The target is an HTH MarR-type domain-containing protein with this sequence: MSEQFDRQDSFGWMINVVAHDAAKRFEAELKKHGLTAALWPTMMCLWEEEGVTQRDIAAKSKVENSTTTRTLDKLEKLGLVERHPDPNSRRSFRIYLTEEGRSLNETLLPIPLAVNKELMSPLEPAEQKEMLRLLKKLVAEI

The starting design is a 65-residue minibinder: GREEAKELLRKTKEEAEFFPGEKDGPIIKDMVDFYEKLLEENGELVPEQFFRLQFLYEFLKEARR

Predicted starting complex, target first:
């Protein structure tokens, strides 16, 4: 039997559509600051802990070392990070945020919240609260 | 990696060709175009993006069955 009429109303599909819209809005906000999705995980790593090596970042971000190199080159060009010689190894560098890179953390931290607020804006406040409560129940089982 | 994400996109585009309908066709195309643009711009997908593209692929594959 065909399930064709139910697919558009399936929980999984509807969640996927909403998640896609959130991703588009997030990418648009990142672009306002000269960032892209490719740069974001590296910045997140550094906002959590500065003074890590490129290898540490690549491992945490689950990307290739060459990709991390290109990301760091771009972030350096943007004035957001600096490479410093590692005092414990002359063949490696430790990555630090610049003042601008550090201050972006505070500017950009609200972006996911703002995107979520816009995403949920078609719902009444009580509906938003209930939807989040229900989503938390689902997440708790993962 | 890069090659894994490119292959996943290729497979996803193939599955999407079977959904040209008015209701889902436009949103499926929009999703595929989004990932294609990200790959063109960045050469790979970050883990969250890769996971969601994988999810889209599996959804389309199951929906066609």
């Amino acid at each position: 039997m065909s399930e064709q009429f139910d697919r558009q109303d399936s929980f999984g599909w509807m969640i996927n559509v909403v998640a896609h819209d959130a991703a588009k809005r997030f990418e648009a906000e990142l672009k306002k600051h000269g960032l892209t999705a490719a740069l974001w995980p590296t910045m997140m790593c550094l906002w959590e802990e500065e003074g890590v090596t490129q290898r540490d970042i690549a491992a945490k971000s689950k990307v290739e070392n060459s990709t991390t190199t290109r990301t760091l080159d771009k972030l350096e060009k943007l004035g957001l990070v600096e490479r410093h010689p590692d005092p414990n190894s002359r063949r490696s560098f430790r990555i630090y945020l610049t003042e601008e890179g550090r201050s972006l953390n505070e500017t950009l931290l609200p972006i996911p919240l703002a995107v979520n607020k816009e995403l949920m804006s078609p719902l009444e406040p009580a509906e938003q609260k209930e939807m989040l409560r229900l989503l938390k129940k689902l997440v708790a089982e993962i | 990696g890069r090659e894994e994400a490119k292959e996943l996109l290729r497979k996803t585009k193939e599955e999407a060709e079977f959904f040209p309908g008015e209701k889902d066709g436009p949103i499926i195309k929009d999703m595929v175009d989004f990932y294609e643009k990200l790959l063109e711009e960045n050469g790979e997908l970050v883990p969250e993006q890769f996971f969601r593209l994988q999810f889209l692929y599996e959804f389309l594959k199951e929906a066609r069955r």

The site is largely helical. The binder's second and third helices cover the target's Trp13, Val17 and His20, a mostly nonpolar patch flanked by Arg7 and Lys24. The end of the binder's second helix and the loop after it reach toward the target's Lys31, Ala38 and Thr67. All structures and binding effects described here are computed, not measured in a laboratory. Each trial makes replacements in the incumbent, the best binder so far, and is judged against it.

Trial 1 makes the replacement Arg52Glu in the binder's third helix. The bottom line is poorer predicted binding. Arg52 only grazes the target's Ala19 and Ala23, and the shorter, oppositely charged glutamate grazes Asn16 instead. Elsewhere, the binder's Glu41 trades its salt bridge with the target's Lys31 for a backbone hydrogen bond to Lys74. The charge reversal may shift how the binder sits, and the starting design remains the incumbent.

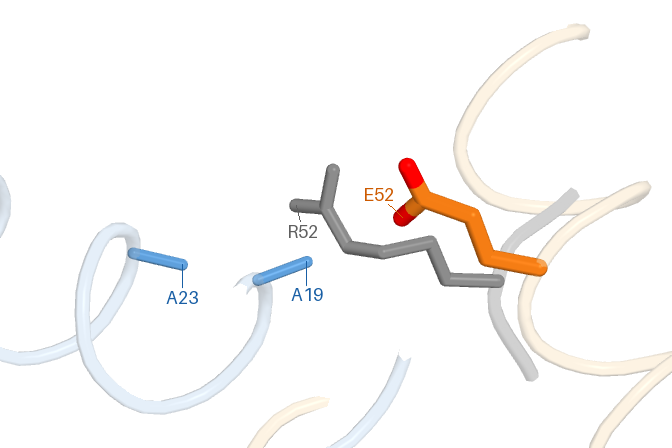
Arg52Glu near the target's Ala19 and Ala23, with the old side chain in gray, the new one in orange and target residues in blue. Here and below, any dashes link polar atoms that lie close in one sampled model; a bond that most other predictions lack is treated as absent in the text.

Trial 2 tests Asn42Asp, at the end of the second helix. If it is made, binding to the target is likely to be better. Asn42 makes only glancing contact with the target's Thr36 and Ala38. Aspartate is nearly the same shape, but its negative charge forms a salt bridge with the target's Lys74, a plausible source of the gain. The binder's Phe19 also settles against the target's Arg7. Asp42 is carried forward.

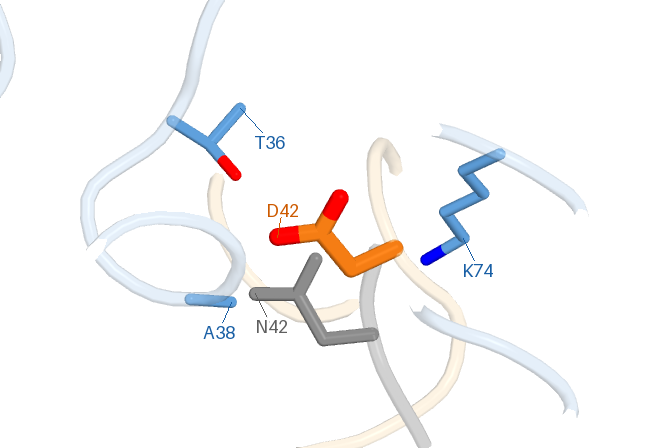
Asn42Asp with the target's Thr36, Ala38 and Lys74.

Trial 3 combines Phe19Leu in the first helix with Met31His in the second. It would seem that the pair leaves predicted affinity lower. Leu19 has no steady target contact, whereas Phe19 lies against Arg7. His31 keeps the target's Val17 and His20 but loses Trp13, which the flexible, nonpolar methionine reaches. Either loss could be responsible, and neither replacement is kept.

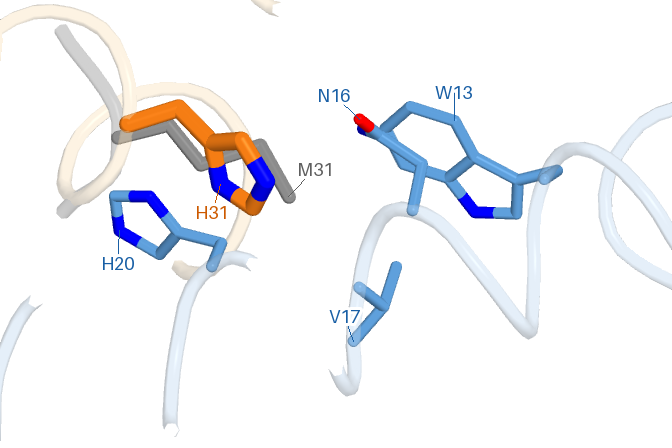
Met31His with the target's Trp13, Asn16, Val17 and His20.

Trial 4 places Gly1Ser at the binder's amino terminus. In its presence, predicted binding appears unaffected. Neither glycine nor serine makes lasting contact with the target, so the added hydroxyl has no evident partner there. The incumbent stands.

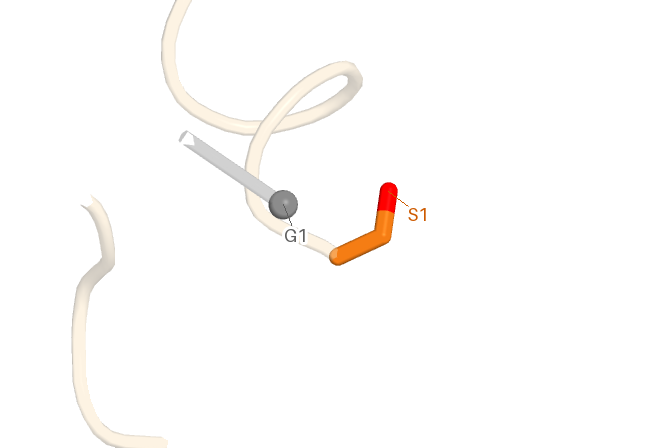
Gly1Ser, with no target residue close enough to be drawn.

Trial 5 introduces Glu41Gln, late in the second helix. Placed in the incumbent, it favorably shifts predicted binding. Glu41 forms a salt bridge with the target's Lys31, while Gln41 hydrogen-bonds to the target's Glu27 and rests on Thr36. An amide can donate a hydrogen bond to a carboxylate that glutamate would repel, which may explain the preference. The gain comes even though the binder's Asp42 loses its bridge to the target's Lys74, and its Phe19 and Asp24 let go of the target's Arg7. Gln41 joins Asp42 in the incumbent.

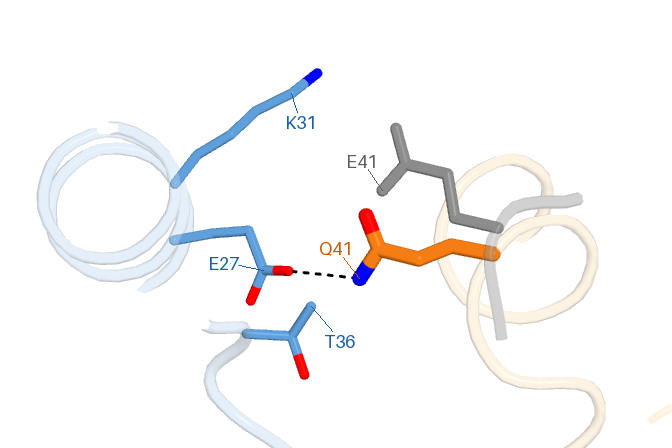
Glu41Gln with the target's Glu27, Lys31 and Thr36.

Trial 6 pairs Phe34Asp in the second helix with Leu56Tyr in the third. The bottom line is far poorer predicted binding, with no reliable model of the complex. In the incumbent, Phe34 lies across the target's His20, Ala23, Lys24 and Glu27, and Leu56 rests on the target's Trp13. Aspartate would put a small, charged group near Glu27 in place of a broad ring, and tyrosine might crowd the tryptophan. Without a trustworthy structure these remain conjectures, and both replacements are dropped.

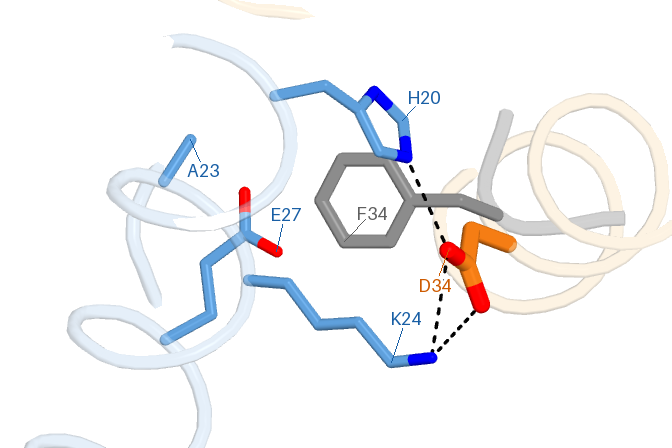
Phe34Asp with the target's His20, Ala23, Lys24 and Glu27.

Trial 7 returns to Arg52Glu, now alongside Gln41 and Asp42. If it is made here, binding is again likely to be poorer. Light contact with the target's Ala19 and Ala23 once more gives way to light contact with Asn16, and the binder's Phe19 and Asp24 even regain the target's Arg7. The contacts do not explain the loss, but its recurrence suggests that glutamate suits this position poorly. Arg52 stays.

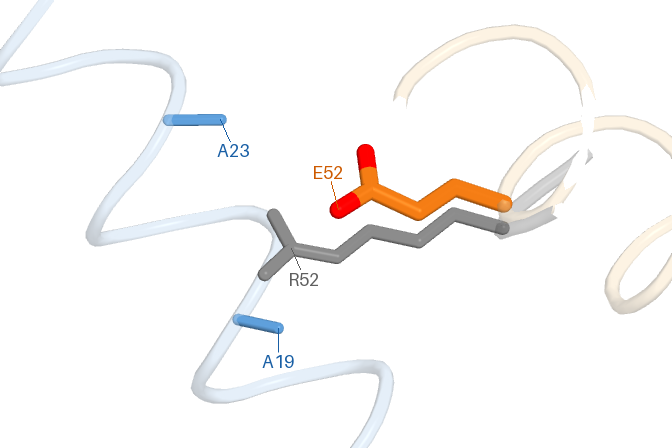
Arg52Glu beside the target's Ala19 and Ala23.

Trial 8 makes Phe59Val in the third helix. It would seem that this leaves predicted affinity about where it was. Valine, though much smaller, still touches the target's Arg7 and Trp13, and the binder's Asp24 gains a salt bridge with that arginine. A full aromatic ring appears unnecessary here, but with no clear gain the incumbent keeps Phe59.

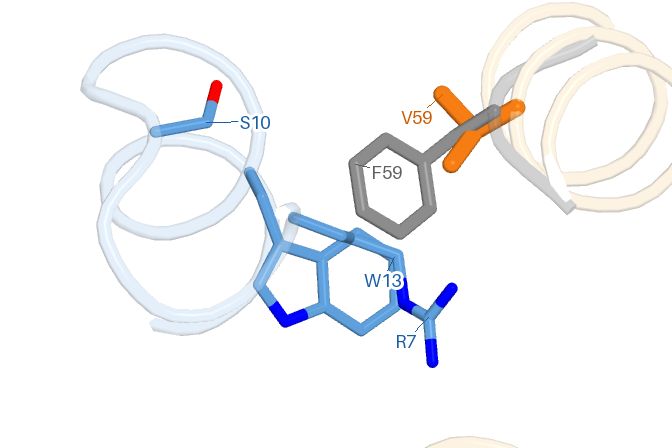
Phe59Val with the target's Arg7, Ser10 and Trp13.

Trial 9 tests Glu62Ser, farther along the same helix. In its presence, predicted binding appears unchanged. Glu62 only brushes the target's Arg7, and serine has no steady contact at all. Opposite charges that meet so fleetingly seem to contribute little. Glu62 is retained.

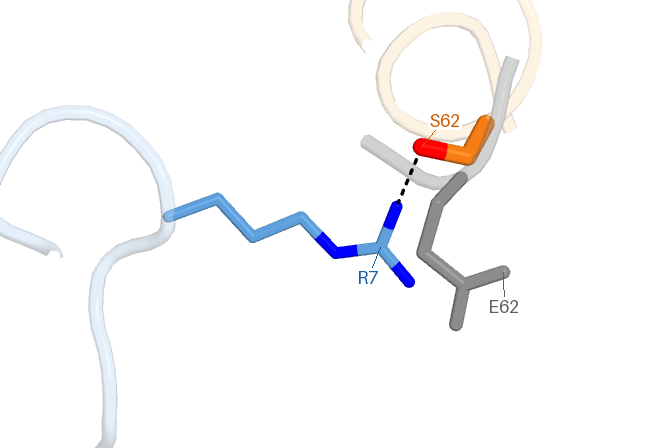
Glu62Ser near the target's Arg7.

Trial 10 combines Pro20Ala in the first helix with Val46Leu in the loop before the third. Placed in the incumbent, the pair shifts predicted binding favorably. Val46 sits against the target's Ala38, and the longer leucine reaches Pro41 as well, covering more nonpolar surface. Position 20 has no steady target contact either way, but removing proline may let the nearby backbone adjust: the binder's Phe19 now lies on the target's Arg7, and its Glu22 and Asp24 form salt bridges with that residue. The credit cannot be divided, and both replacements are carried forward.

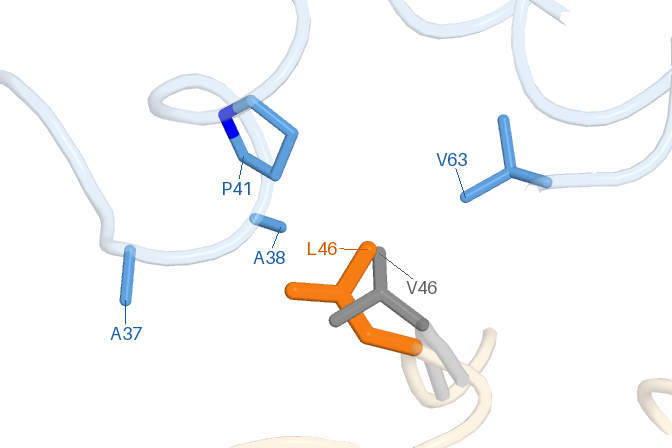
Val46Leu with the target's Ala37, Ala38, Pro41 and Val63.

Trial 11 tries Gly1Ser on this new incumbent. The bottom line is essentially unchanged predicted binding. As before, neither residue engages the target, and Gly1 remains.

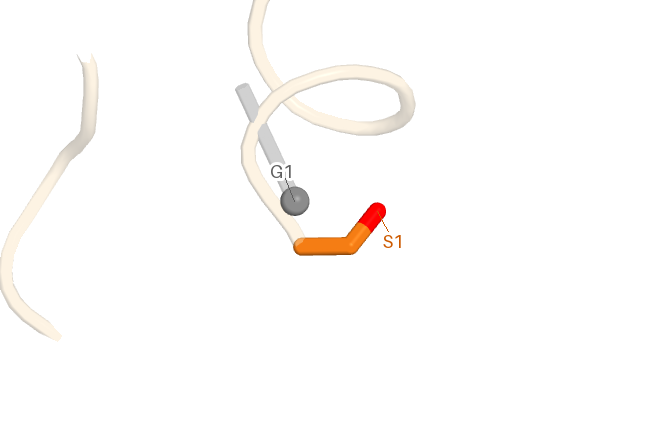
Gly1Ser, with no target residue within drawing range.

Trial 12 makes Gln41Asn. If it is made, binding is likely to be poorer. Gln41 rests on the target's Thr36, whereas asparagine, with the same amide on a chain one methylene shorter, finds no steady partner. The binder's Asp42 also leaves the target's Ala38. Position 41 therefore seems to need reach as well as a neutral tip, and glutamine is kept.

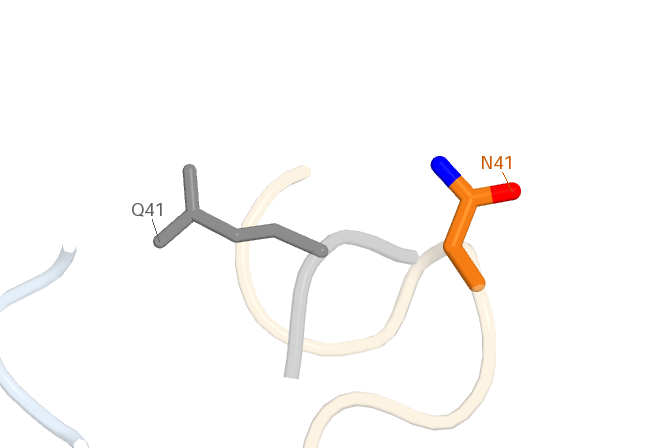
Gln41Asn, with the old binder laid onto the new pose and no target residue close enough to be drawn.

Trial 13 combines Gln41Glu with Asp42Glu. It would seem that the pair leaves predicted affinity much lower. Glu41 exchanges the target's Thr36 for a salt bridge with Lys31. Asp42, which sits on the target's Ala38 near the like charge of Glu27, gives way to a glutamate that hydrogen-bonds to Thr36 and forms a salt bridge with Lys74. Meanwhile the binder's Leu38 loses the target's Glu27. The new ion pairs apparently fail to repay the lost packing, in keeping with the preference for glutamine in trial 5. The incumbent is unchanged.

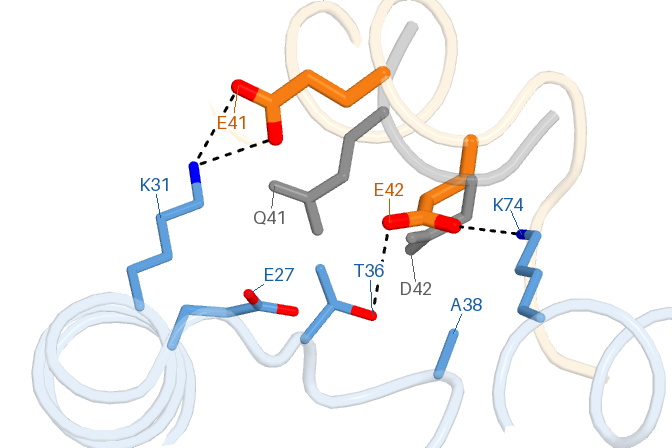
Gln41Glu and Asp42Glu with the target's Glu27, Lys31, Thr36, Ala38 and Lys74.

Trial 14 pairs Asp42Val with Glu44Gln in the adjoining loop. In their presence, predicted binding appears greatly diminished. Val42 keeps the target's Ala38 and makes a backbone hydrogen bond to Arg70. Gln44 keeps the hydrogen bond to the target's Thr67 and adds contacts with Val63 and the Glu64 backbone, but it cannot form the salt bridge that Glu44 makes with Arg70. The binder's Phe34 and Leu38 also lose the target's Glu27, and its Gln41 loses Thr36. Removing both negative charges may unseat this end of the helix, though neither replacement can be blamed alone. Both are discarded.

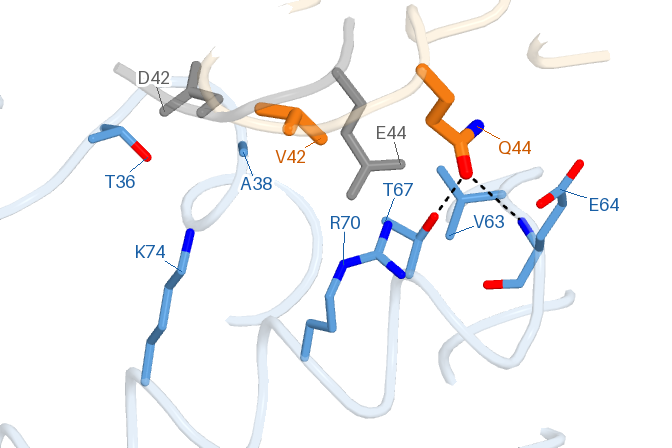
Asp42Val and Glu44Gln with the target's Thr36, Ala38, Val63, Glu64, Thr67, Arg70 and Lys74.

Trial 15 introduces Ala63Ser near the end of the third helix. Placed in the incumbent, it leaves predicted binding about where it was. Both small side chains merely skim the target's Arg7, and the hydroxyl finds no new partner. Ala63 stays.

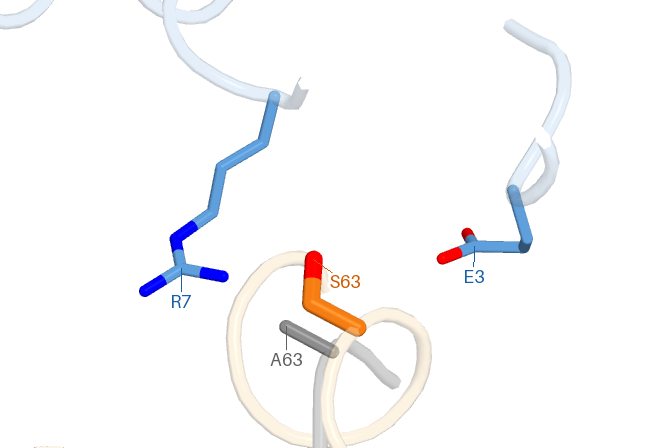
Ala63Ser near the target's Glu3 and Arg7.

Trial 16 tests Asp42Glu alone. The bottom line is poorer predicted binding. Glutamate keeps the target's Ala38, avoids the close approach to Glu27, and gains a hydrogen bond to Thr36 and a salt bridge with Lys74. However, the binder's Gln41 loses its place on Thr36, so the longer acid may be displacing a useful neighbor. The loss is smaller than in trial 13, suggesting that Gln41Glu adds to the penalty there. Asp42 is retained.

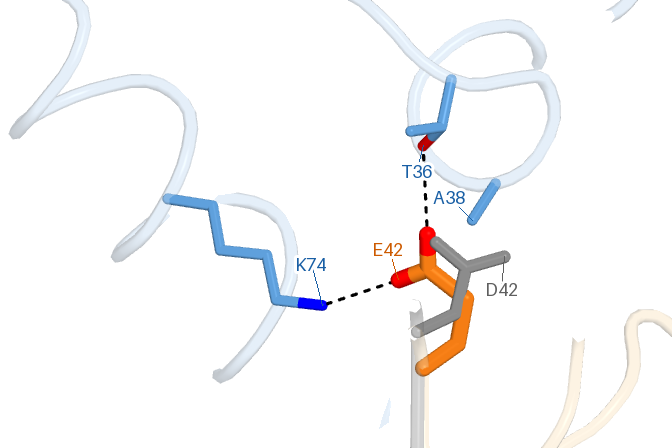
Asp42Glu with the target's Thr36, Ala38 and Lys74.

Trial 17 combines Ile27Phe with Phe34Leu, both in the second helix. If they are made, binding is likely to be far poorer. Ile27 touches the target's Val17, and Phe27 extends to Trp13 and His20 as well. Leu34, however, holds only the target's His20, giving up Ala23, Lys24 and Glu27. The binder's Met31 also loses the target's Val17, perhaps crowded by the new ring. Moving aromatic bulk along the helix seems to spoil the fit, although the two effects cannot be separated. Neither replacement is kept.

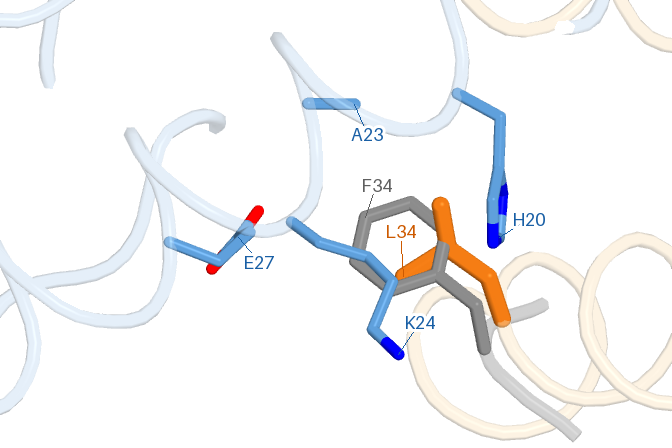
Phe34Leu with the target's His20, Ala23, Lys24 and Glu27.

The best design overall is the incumbent from trial 10, carrying Pro20Ala, Glu41Gln, Asn42Asp and Val46Leu. It is predicted to bind far better than the starting design, and its interface is modelled with confidence. Its sequence is: GREEAKELLRKTKEEAEFFAGEKDGPIIKDMVDFYEKLLEQDGELLPEQFFRLQFLYEFLKEARR

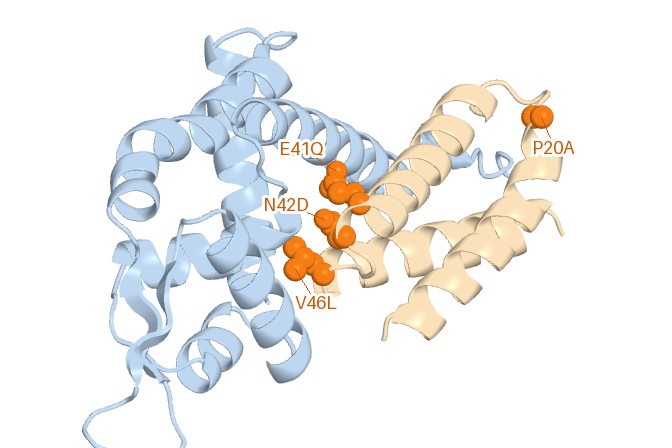
The whole final complex, with the target in pale blue, the binder in pale orange and side chains that differ from the start as orange spheres.

For this target, the predictions favor a nonpolar center. The binder's Ile27, Ile28, Met31 and Leu56 cover the target's Trp13 and Val17, and its Phe34 spans the target's helix from His20 to Glu27. Both variants lacking Phe34 fare much worse, though each carries another replacement. Binder position 59 accepts valine as well as phenylalanine, and positions 1, 62 and 63 tolerate serine.

At the edges, the predictions favor matching both length and charge. Binder position 41 does best with glutamine, neutral and long enough to reach the target's Thr36. Position 42 does best with a short acid, although its bridge to the target's Lys74 does not persist. Leu46, accompanied by Ala20, covers the target's Ala38 and Pro41. Among the binder's other acids, Glu22 and Asp24 pair with the target's Arg7, Asp30 with Lys24, and Glu44 with Arg70. The predictions disfavor glutamate at binder positions 41, 42 and 52, asparagine at 41, and replacing the acids at 42 and 44 together with valine and glutamine. Above all, they caution against gaining a salt bridge at the expense of the packing around it.